# Designing a minibinder against an alphaproteobacterial PAS domain

A histidine on a helical stretch of the target, with a leucine and an arginine close by, marked one side of the binding site. The other side was a strand and loop carrying a second arginine, a leucine and a threonine. The target was a PAS domain-containing protein from Alphaproteobacteria, possibly a single domain of it, and the binder was 70 residues long. All structures and outcomes here were computed, and no affinity was measured.

Target sequence: MSNGDKNSTDTILDGSELTHPEHRALFEHWMAHRRGDLVPLRSSFDPLAFHRSMPRMAIIERGGSADSPSFRYRLAGTEIVRRAGRDPTGMTFEELYEGTYLETANRTYREVMASGQAHFSHRIYPTGKDAGYLYYDRLILPYSSNGSEVDQFVLLIVVIEQDAPKQQAGSFSFFGRKRNA

Starting binder sequence: GKWVKLLVAVDDDGYLLITDEEDVELDDDTTFPVSQETYDKIMDKVKSRLGGKKAKVEEDGDDTFLYIKQ

In silico complex, binder last:
Amino acid sequence: MSNGDKNSTDTILDGSELTHPEHRALFEHWMAHRRGDLVPLRSSFDPLAFHRSMPRMAIIERGGSADSPSFRYRLAGTEIVRRAGRDPTGMTFEELYEGTYLETANRTYREVMASGQAHFSHRIYPTGKDAGYLYYDRLILPYSSNGSEVDQFVLLIVVIEQDAPKQQAGSFSFFGRKRNA
Amino acid sequence: GKWVKLLVAVDDDGYLLITDEEDVELDDDTTFPVSQETYDKIMDKVKSRLGGKKAKVEEDGDDTFLYIKQ
């Protein structure tokens, strides 16, 4: 199977998987500025049109070459910084991440760079406090600074804010409250 | 009136960047300290996108803010 990346973090073609209005609006803007099969120019991204989303956005830049890329944060919105606990602006993935997370981050952006397509994923981030979790959806959109190379990436996260999506089977909590009569 | 306050910059490649936003209340005649250089730099990037909305620019230390009337 030549497309092993289609599961939890998928290439999207028409926006049907995008559930949040902000993701749909950003994707539609990106689609409207495609140049045939080529990704939009980075100059076509209009941060003023998306100012409400910008605190939850970041921009990644590919350094190096397409064969040996070095991905770096160009911009991180203040909600990204607050949730990460550090400002990643100016730092490479190698400076920020390690192990499997670093491997996955590099692979994801290489795949987006190679395909020139939008990438969407449902993500779970442990908060490190009280075994809580942050659930968020992430859209990544590829762009070109020079018209030919995919070397810029605009991402937007939308926080779902659930600790555990299907923990209550109903019977546990329901029985506990009812039987205390 | 109702305004949005945006934390902005123009990067070395000339792209407008926005990292934060906040709804604020301002009078239309409120002014902020800003150099002509910074004012022009920001307004060159946004003027065509304002759609006639009023805008203000503020420099506060190393930060630049763009205000747009809602």

Each design was made from, and compared with, the best one up to that point, called the parent sequence.

## The binder's second strand and the His51 region

The first design changed binder Thr19 to Arg. The threonine had rested against target Leu75 and hydrogen-bonded to Thr78 through the backbone. Predicted affinity increased, and Arg19 was carried forward. It kept those contacts and added a hydrogen bond to the backbone of target Ala76 and a salt bridge with Asp87. Its length and positive charge probably let it reach an acidic partner unavailable to threonine.

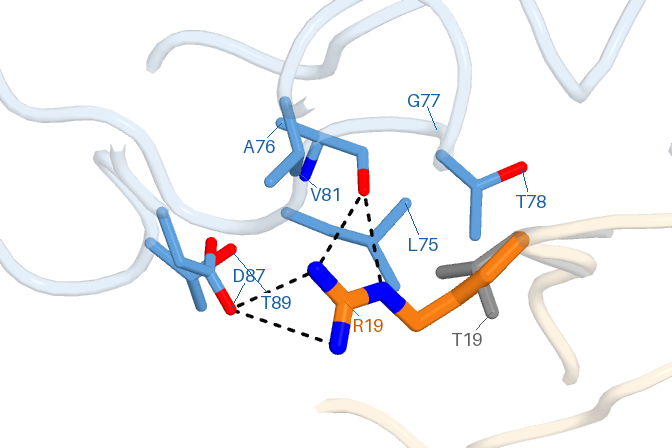
Binder Thr19 to Arg near target Leu75, Ala76, Thr78 and Asp87, with the old side chain in gray, the new one in orange and target residues in blue. In every panel, a dashed line is a polar contact in that particular model; some don't hold up in repeat predictions, and the text doesn't count them.

Val4, on the binder's first strand, lay against target His51 and was changed to Gln. The result was a much poorer predicted binder. Glutamine still touched the histidine, so the contacts did not explain the drop. A branched, nonpolar side chain may have suited the ring, or the binder's own strand, better.

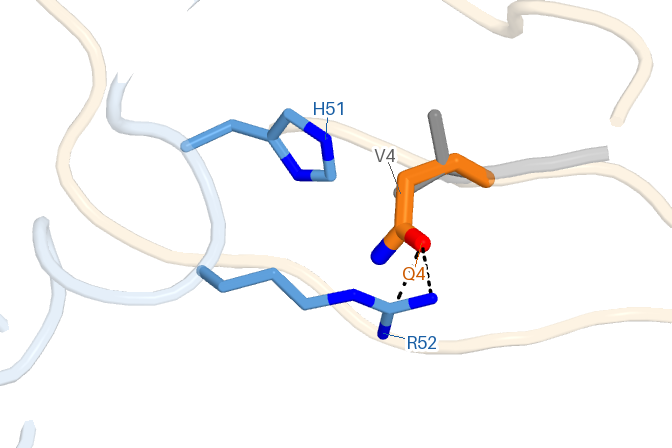
Binder Val4 to Gln beside target His51 and Arg52.

Next came Glu21 to Met with Asp23 to Gly. Both binder acids had formed salt bridges with target Arg52, and Glu21 had also hydrogen-bonded to His51 and touched Pro55. Predicted affinity decreased. Met21 lay against the same residues without the polar bonds, while Gly23 made no lasting contact. Leaving Arg52 without either acidic partner was a plausible cause.

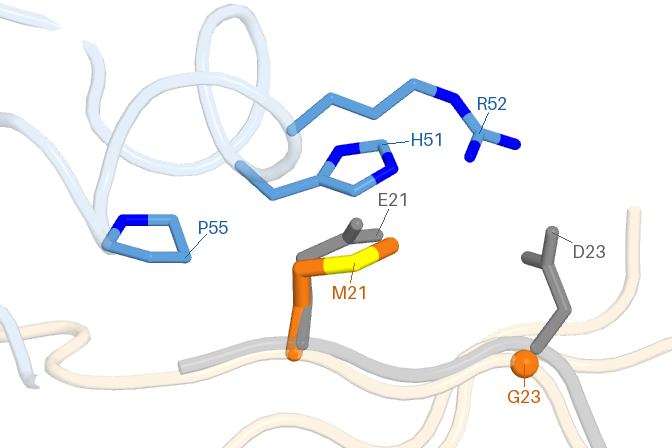
Binder Glu21 to Met and Asp23 to Gly, with target His51, Arg52 and Pro55.

Another design combined Val4 to Ile, Asp20 to Asn, Glu21 to Ser and Thr31 to Lys. On the target, Val4 had touched His51, Asp20 had hydrogen-bonded to Thr78, and Glu21 had engaged His51, Arg52 and Pro55. Thr31 sat in a binder loop with no steady contact. This was a better predicted binder and became the parent sequence. Ile4 and Asn20 preserved the old contacts, Lys31 made none, and Ser21 kept the His51 hydrogen bond while giving up Arg52 and Pro55. No new contact accounted for the gain, but the Glu21 salt bridge appeared dispensable with Asp23 present.

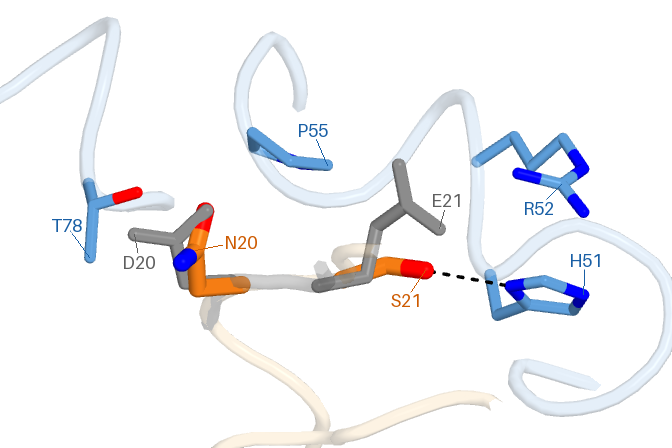
Binder Glu21 to Ser and Asp20 to Asn, with target His51, Arg52, Pro55 and Thr78.

## Around target Leu48, Arg42 and Arg52

Ile68, on the binder's fourth strand, only grazed target Leu48. Changing it to Thr brought a large decrease in predicted affinity. Thr68 had no steady target contact, the binder shifted on the site, and hydrogen bonds from Arg19 to target Thr78 and from Ser21 to target His51 were lost. The isoleucine may have supported the binder's own packing and so held the binding surface in place.

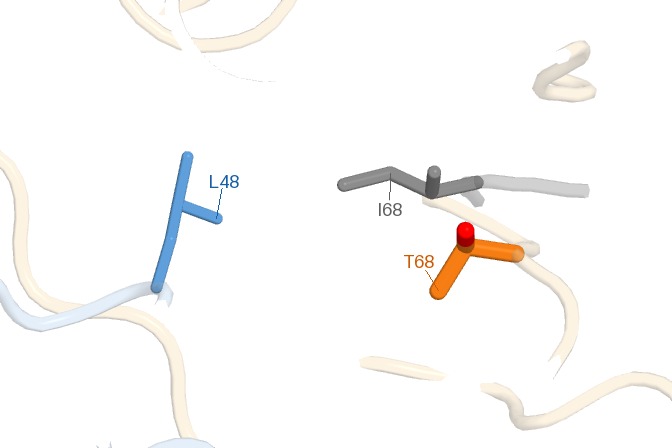
Binder Ile68 to Thr near target Leu48.

Leu17 to Asn was paired with Val34 to Pro. The leucine had packed against target Leu75, whereas the valine, in a binder loop, had no regular target partner. Predicted affinity increased, and both changes joined the parent sequence. Asn17 stayed against Leu75 and gained a hydrogen bond to target Arg42, and binder Tyr15 now reached target Arg74. The amide plausibly suited a spot between nonpolar and charged neighbors, although Pro34, still without contacts, could have helped by stiffening its loop.

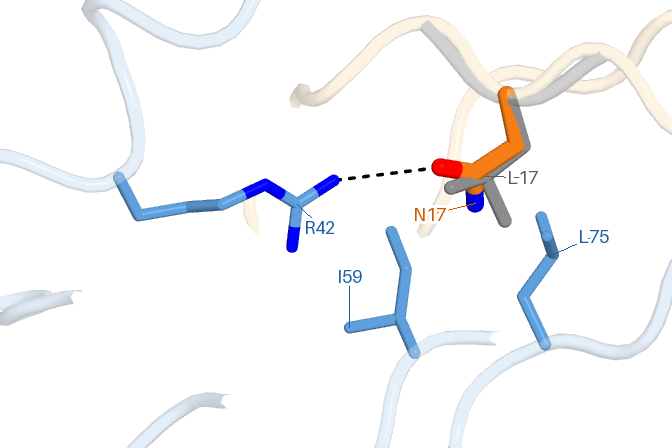
Binder Leu17 to Asn among target Arg42, Ile59 and Leu75.

The following design carried Leu6 to Met, Leu7 to Asn, Asp23 to Ser and Ile68 to Met. Leu6 had lain on target His51, Asp23 had paired with Arg52, and Leu7 and Ile68 had brushed Thr78 and Leu48, respectively. It was a poorer predicted binder. Met6 touched target Leu48 as well as His51, and Met68 skimmed His51, but Asn7 and Ser23 had no stable contacts. Loss of the salt bridge or disturbed packing within the binder could each have been responsible.

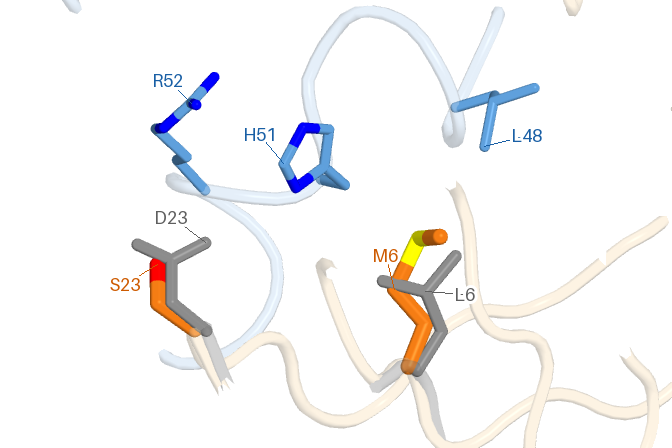
Binder Leu6 to Met and Asp23 to Ser, with target Leu48, His51 and Arg52.

Binder Ile4, which rested on target His51, was then changed to Glu. Predicted affinity decreased, even though the glutamate kept that contact, hydrogen-bonded to the histidine and formed a salt bridge with target Arg52. As with glutamine, a polar side chain seemed to fit poorly here, perhaps because the new bonds did not repay the cost of shedding water.

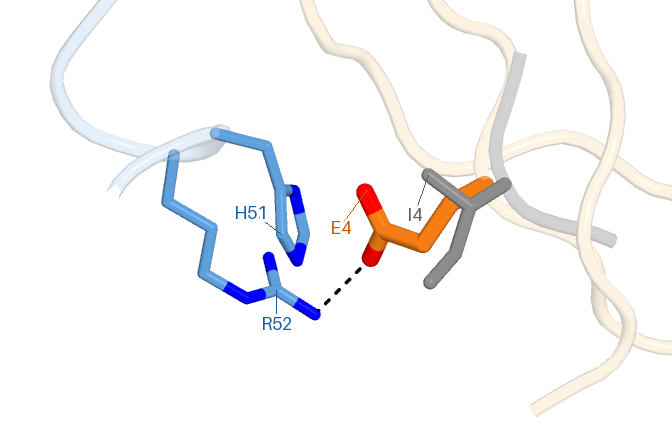
Binder Ile4 to Glu beside target His51 and Arg52.

## The target's charged residues and the Leu75 edge

Tyr15 to Gln and Arg19 to His were made together. The tyrosine had packed against target Arg42, Ser43 and Arg74, and the arginine had spanned Leu75, Ala76, Thr78 and Asp87. This gave a poorer predicted binder. Gln15 made only glancing contact with Arg42 and Ser43, and His19 kept the backbone bonds and Leu75 contact but lost Asp87. Removing either the broad aromatic ring or the salt bridge could have explained the result.

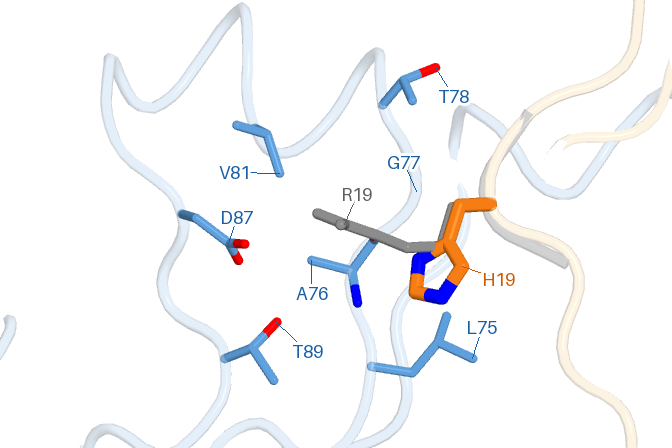
Binder Arg19 to His near target Leu75, Ala76, Thr78 and Asp87.

On the binder's helix, Arg49 had formed a salt bridge with target Asp46 and leaned on Leu48. With Arg49 changed to Lys, predicted affinity was essentially unchanged, and the parent sequence stayed as it was. Lysine reproduced both contacts, suggesting that either long, positive side chain would serve.

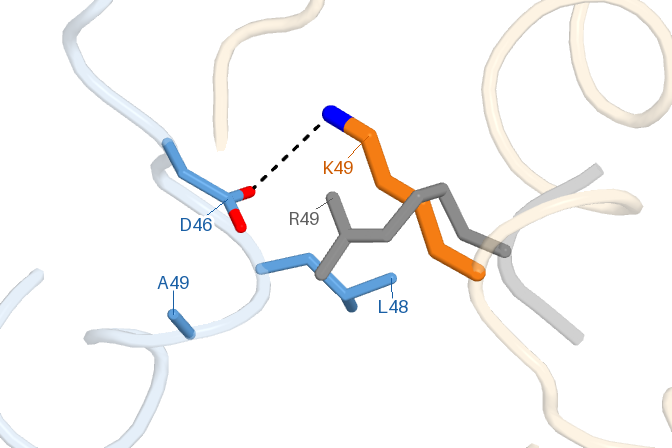
Binder Arg49 to Lys beside target Asp46, Leu48 and Ala49.

Binder Asp11, a salt-bridge partner of target Arg74, was changed to Asn. Predicted affinity decreased. The asparagine hardly touched Arg74, and binder Tyr15 lost its contact there, although binder Asp13 packed more closely on it. Because Asn and Asp are similar in size, the missing charge was the likely cause.

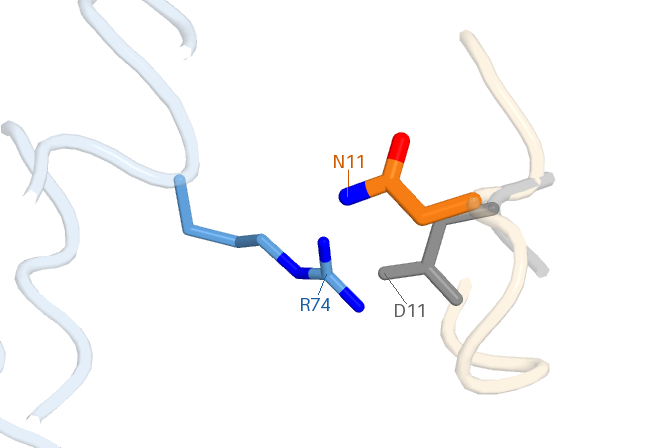
Binder Asp11 to Asn next to target Arg74.

One design joined Leu16 to Pro with Arg19 to Gln. Leu16 had packed on target Leu48, and Arg19 had held its contacts from Leu75 to Asp87. It was a far poorer predicted binder. Pro16 touched target Pro47 instead, while Gln19 retained the backbone bonds but lost Leu75 and Asp87. Proline lacks a backbone NH and may also have distorted the binder's second strand, though the effects could not be separated.

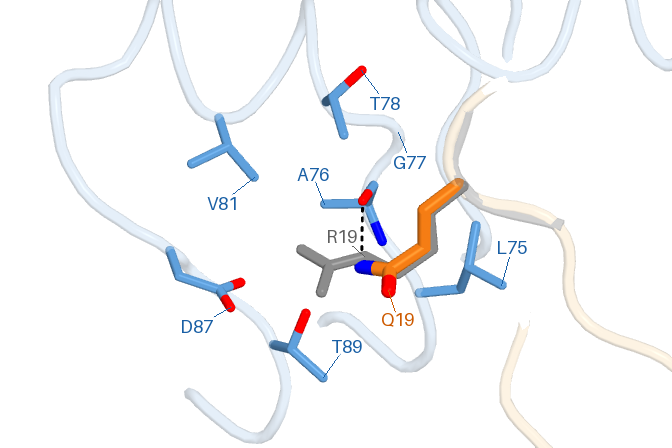
Binder Arg19 to Gln near target Leu75, Ala76, Thr78 and Asp87.

Binder Asp11, paired with target Arg74, was also changed to Glu. Here predicted affinity decreased. Despite keeping the charge, Glu11 formed no salt bridge and only brushed target Arg74 and Leu75. Taken with the asparagine result, this suggested that the position needed both a negative charge and aspartate's short reach.

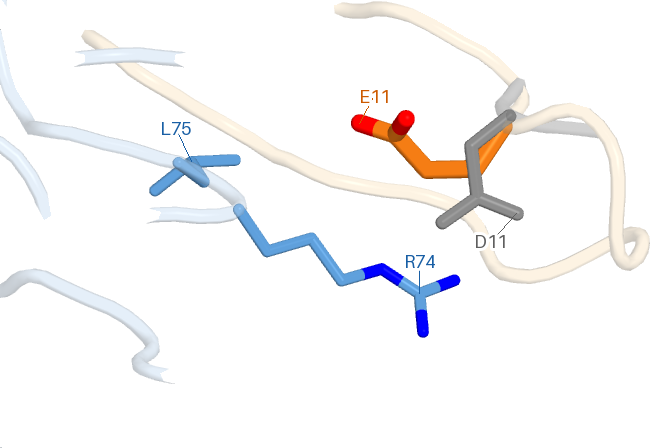
Binder Asp11 to Glu near target Arg74 and Leu75.

## The nonpolar patch at target Pro47, Leu48 and Met54

Leu6 to Met, Asp13 to Gln, Ile18 to Tyr and Arg19 to Gln were combined. On the target, Leu6 had touched His51, Asp13 had paired with Arg74, Ile18 had covered Pro47, Leu48 and Met54, and Arg19 had reached Asp87. Predicted affinity decreased sharply. Met6 added a contact with target Leu48, Gln13 hydrogen-bonded to target Glu61 and Gln152, and Tyr18 kept the isoleucine's partners. However, the salt bridges at binder positions 13 and 19 disappeared, although binder Asp12 picked up target Arg74. Binder Leu16 also left target Leu48. Lost charge pairs and crowding by the tyrosine were both possible reasons.

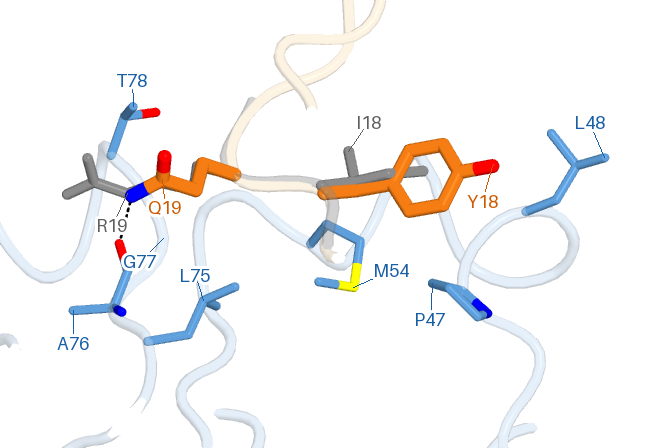
Binder Arg19 to Gln and Ile18 to Tyr, with target Pro47, Leu48, Met54, Leu75 and Thr78.

A further design made Asp13 to Asn, Ile18 to Ser, Arg19 to Ile and Arg49 to Met. Ile18 had covered the nonpolar patch, and the charged residues had paired with target Arg74, Asp87 and Asp46, respectively. This was a much poorer predicted binder. Those salt bridges were gone, Ser18 reached only target Met54, and Ile19 packed on target Leu75 and Thr78 without the backbone hydrogen bonds. Met49 still touched target Asp46 and Leu48. The losses probably added up, and none could be singled out.

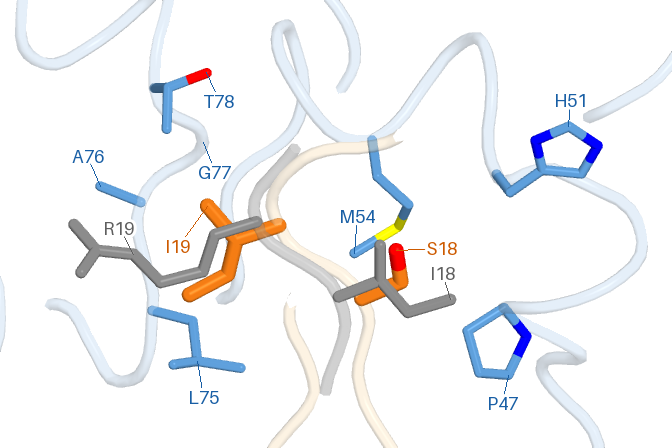
Binder Arg19 to Ile and Ile18 to Ser, with target Pro47, Met54, Leu75, Ala76 and Thr78.

Binder Ile4, against target His51, was changed back to Val. Predicted affinity stayed about level, and the parent sequence kept Ile. Valine made the same contact, so the earlier gain that included Val4 to Ile probably came from the accompanying changes.

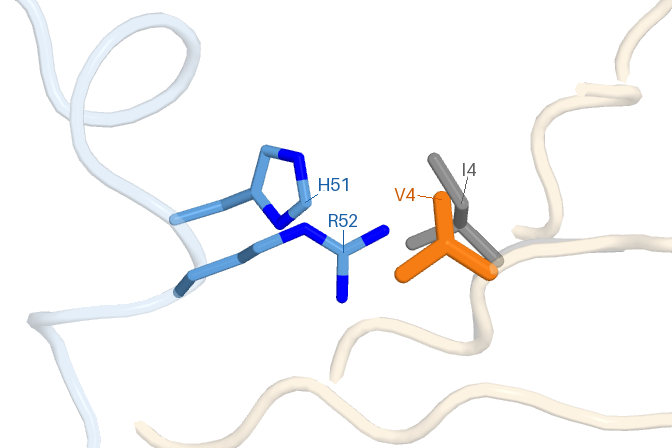
Binder Ile4 to Val beside target His51 and Arg52.

## What the predictions favored

The best design overall was the one that introduced Asn17 and Pro34, and it also carried Ile4, Arg19, Asn20, Ser21 and Lys31. It was a far better predicted binder than the starting sequence, with a confidently modelled interface.

Final binder sequence: GKWIKLLVAVDDDGYLNIRNSEDVELDDDTKFPPSQETYDKIMDKVKSRLGGKKAKVEEDGDDTFLYIKQ

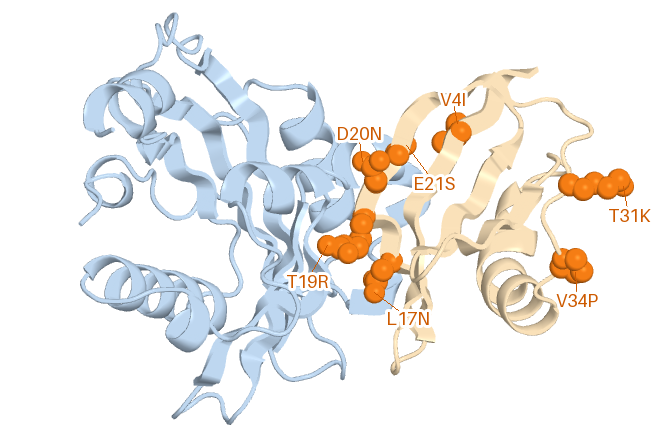
The final complex, with the target in pale blue, the binder in pale orange and side chains that differ from the start as orange spheres.

The predictions favored a binder strand hydrogen-bonded to the target's backbone at Ala76 and Thr78, with Arg19 reaching target Asp87. Single changes also supported Asp11 opposite target Arg74, Val or Ile at binder position 4 against His51, Arg or Lys at binder position 49 beside Asp46, and Ile over Thr at binder position 68.

Combined changes gave weaker support to Leu16 and Ile18 on the target's nonpolar patch, Tyr15 and Asn17 near target Arg42, and Asp13 and Asp23 facing target Arg74 and Arg52. The predictions argued against polar side chains at binder position 4, neutralizing or lengthening Asp11, and probably proline within the second strand. Extra polar bonds alone did not guarantee a better predicted binder.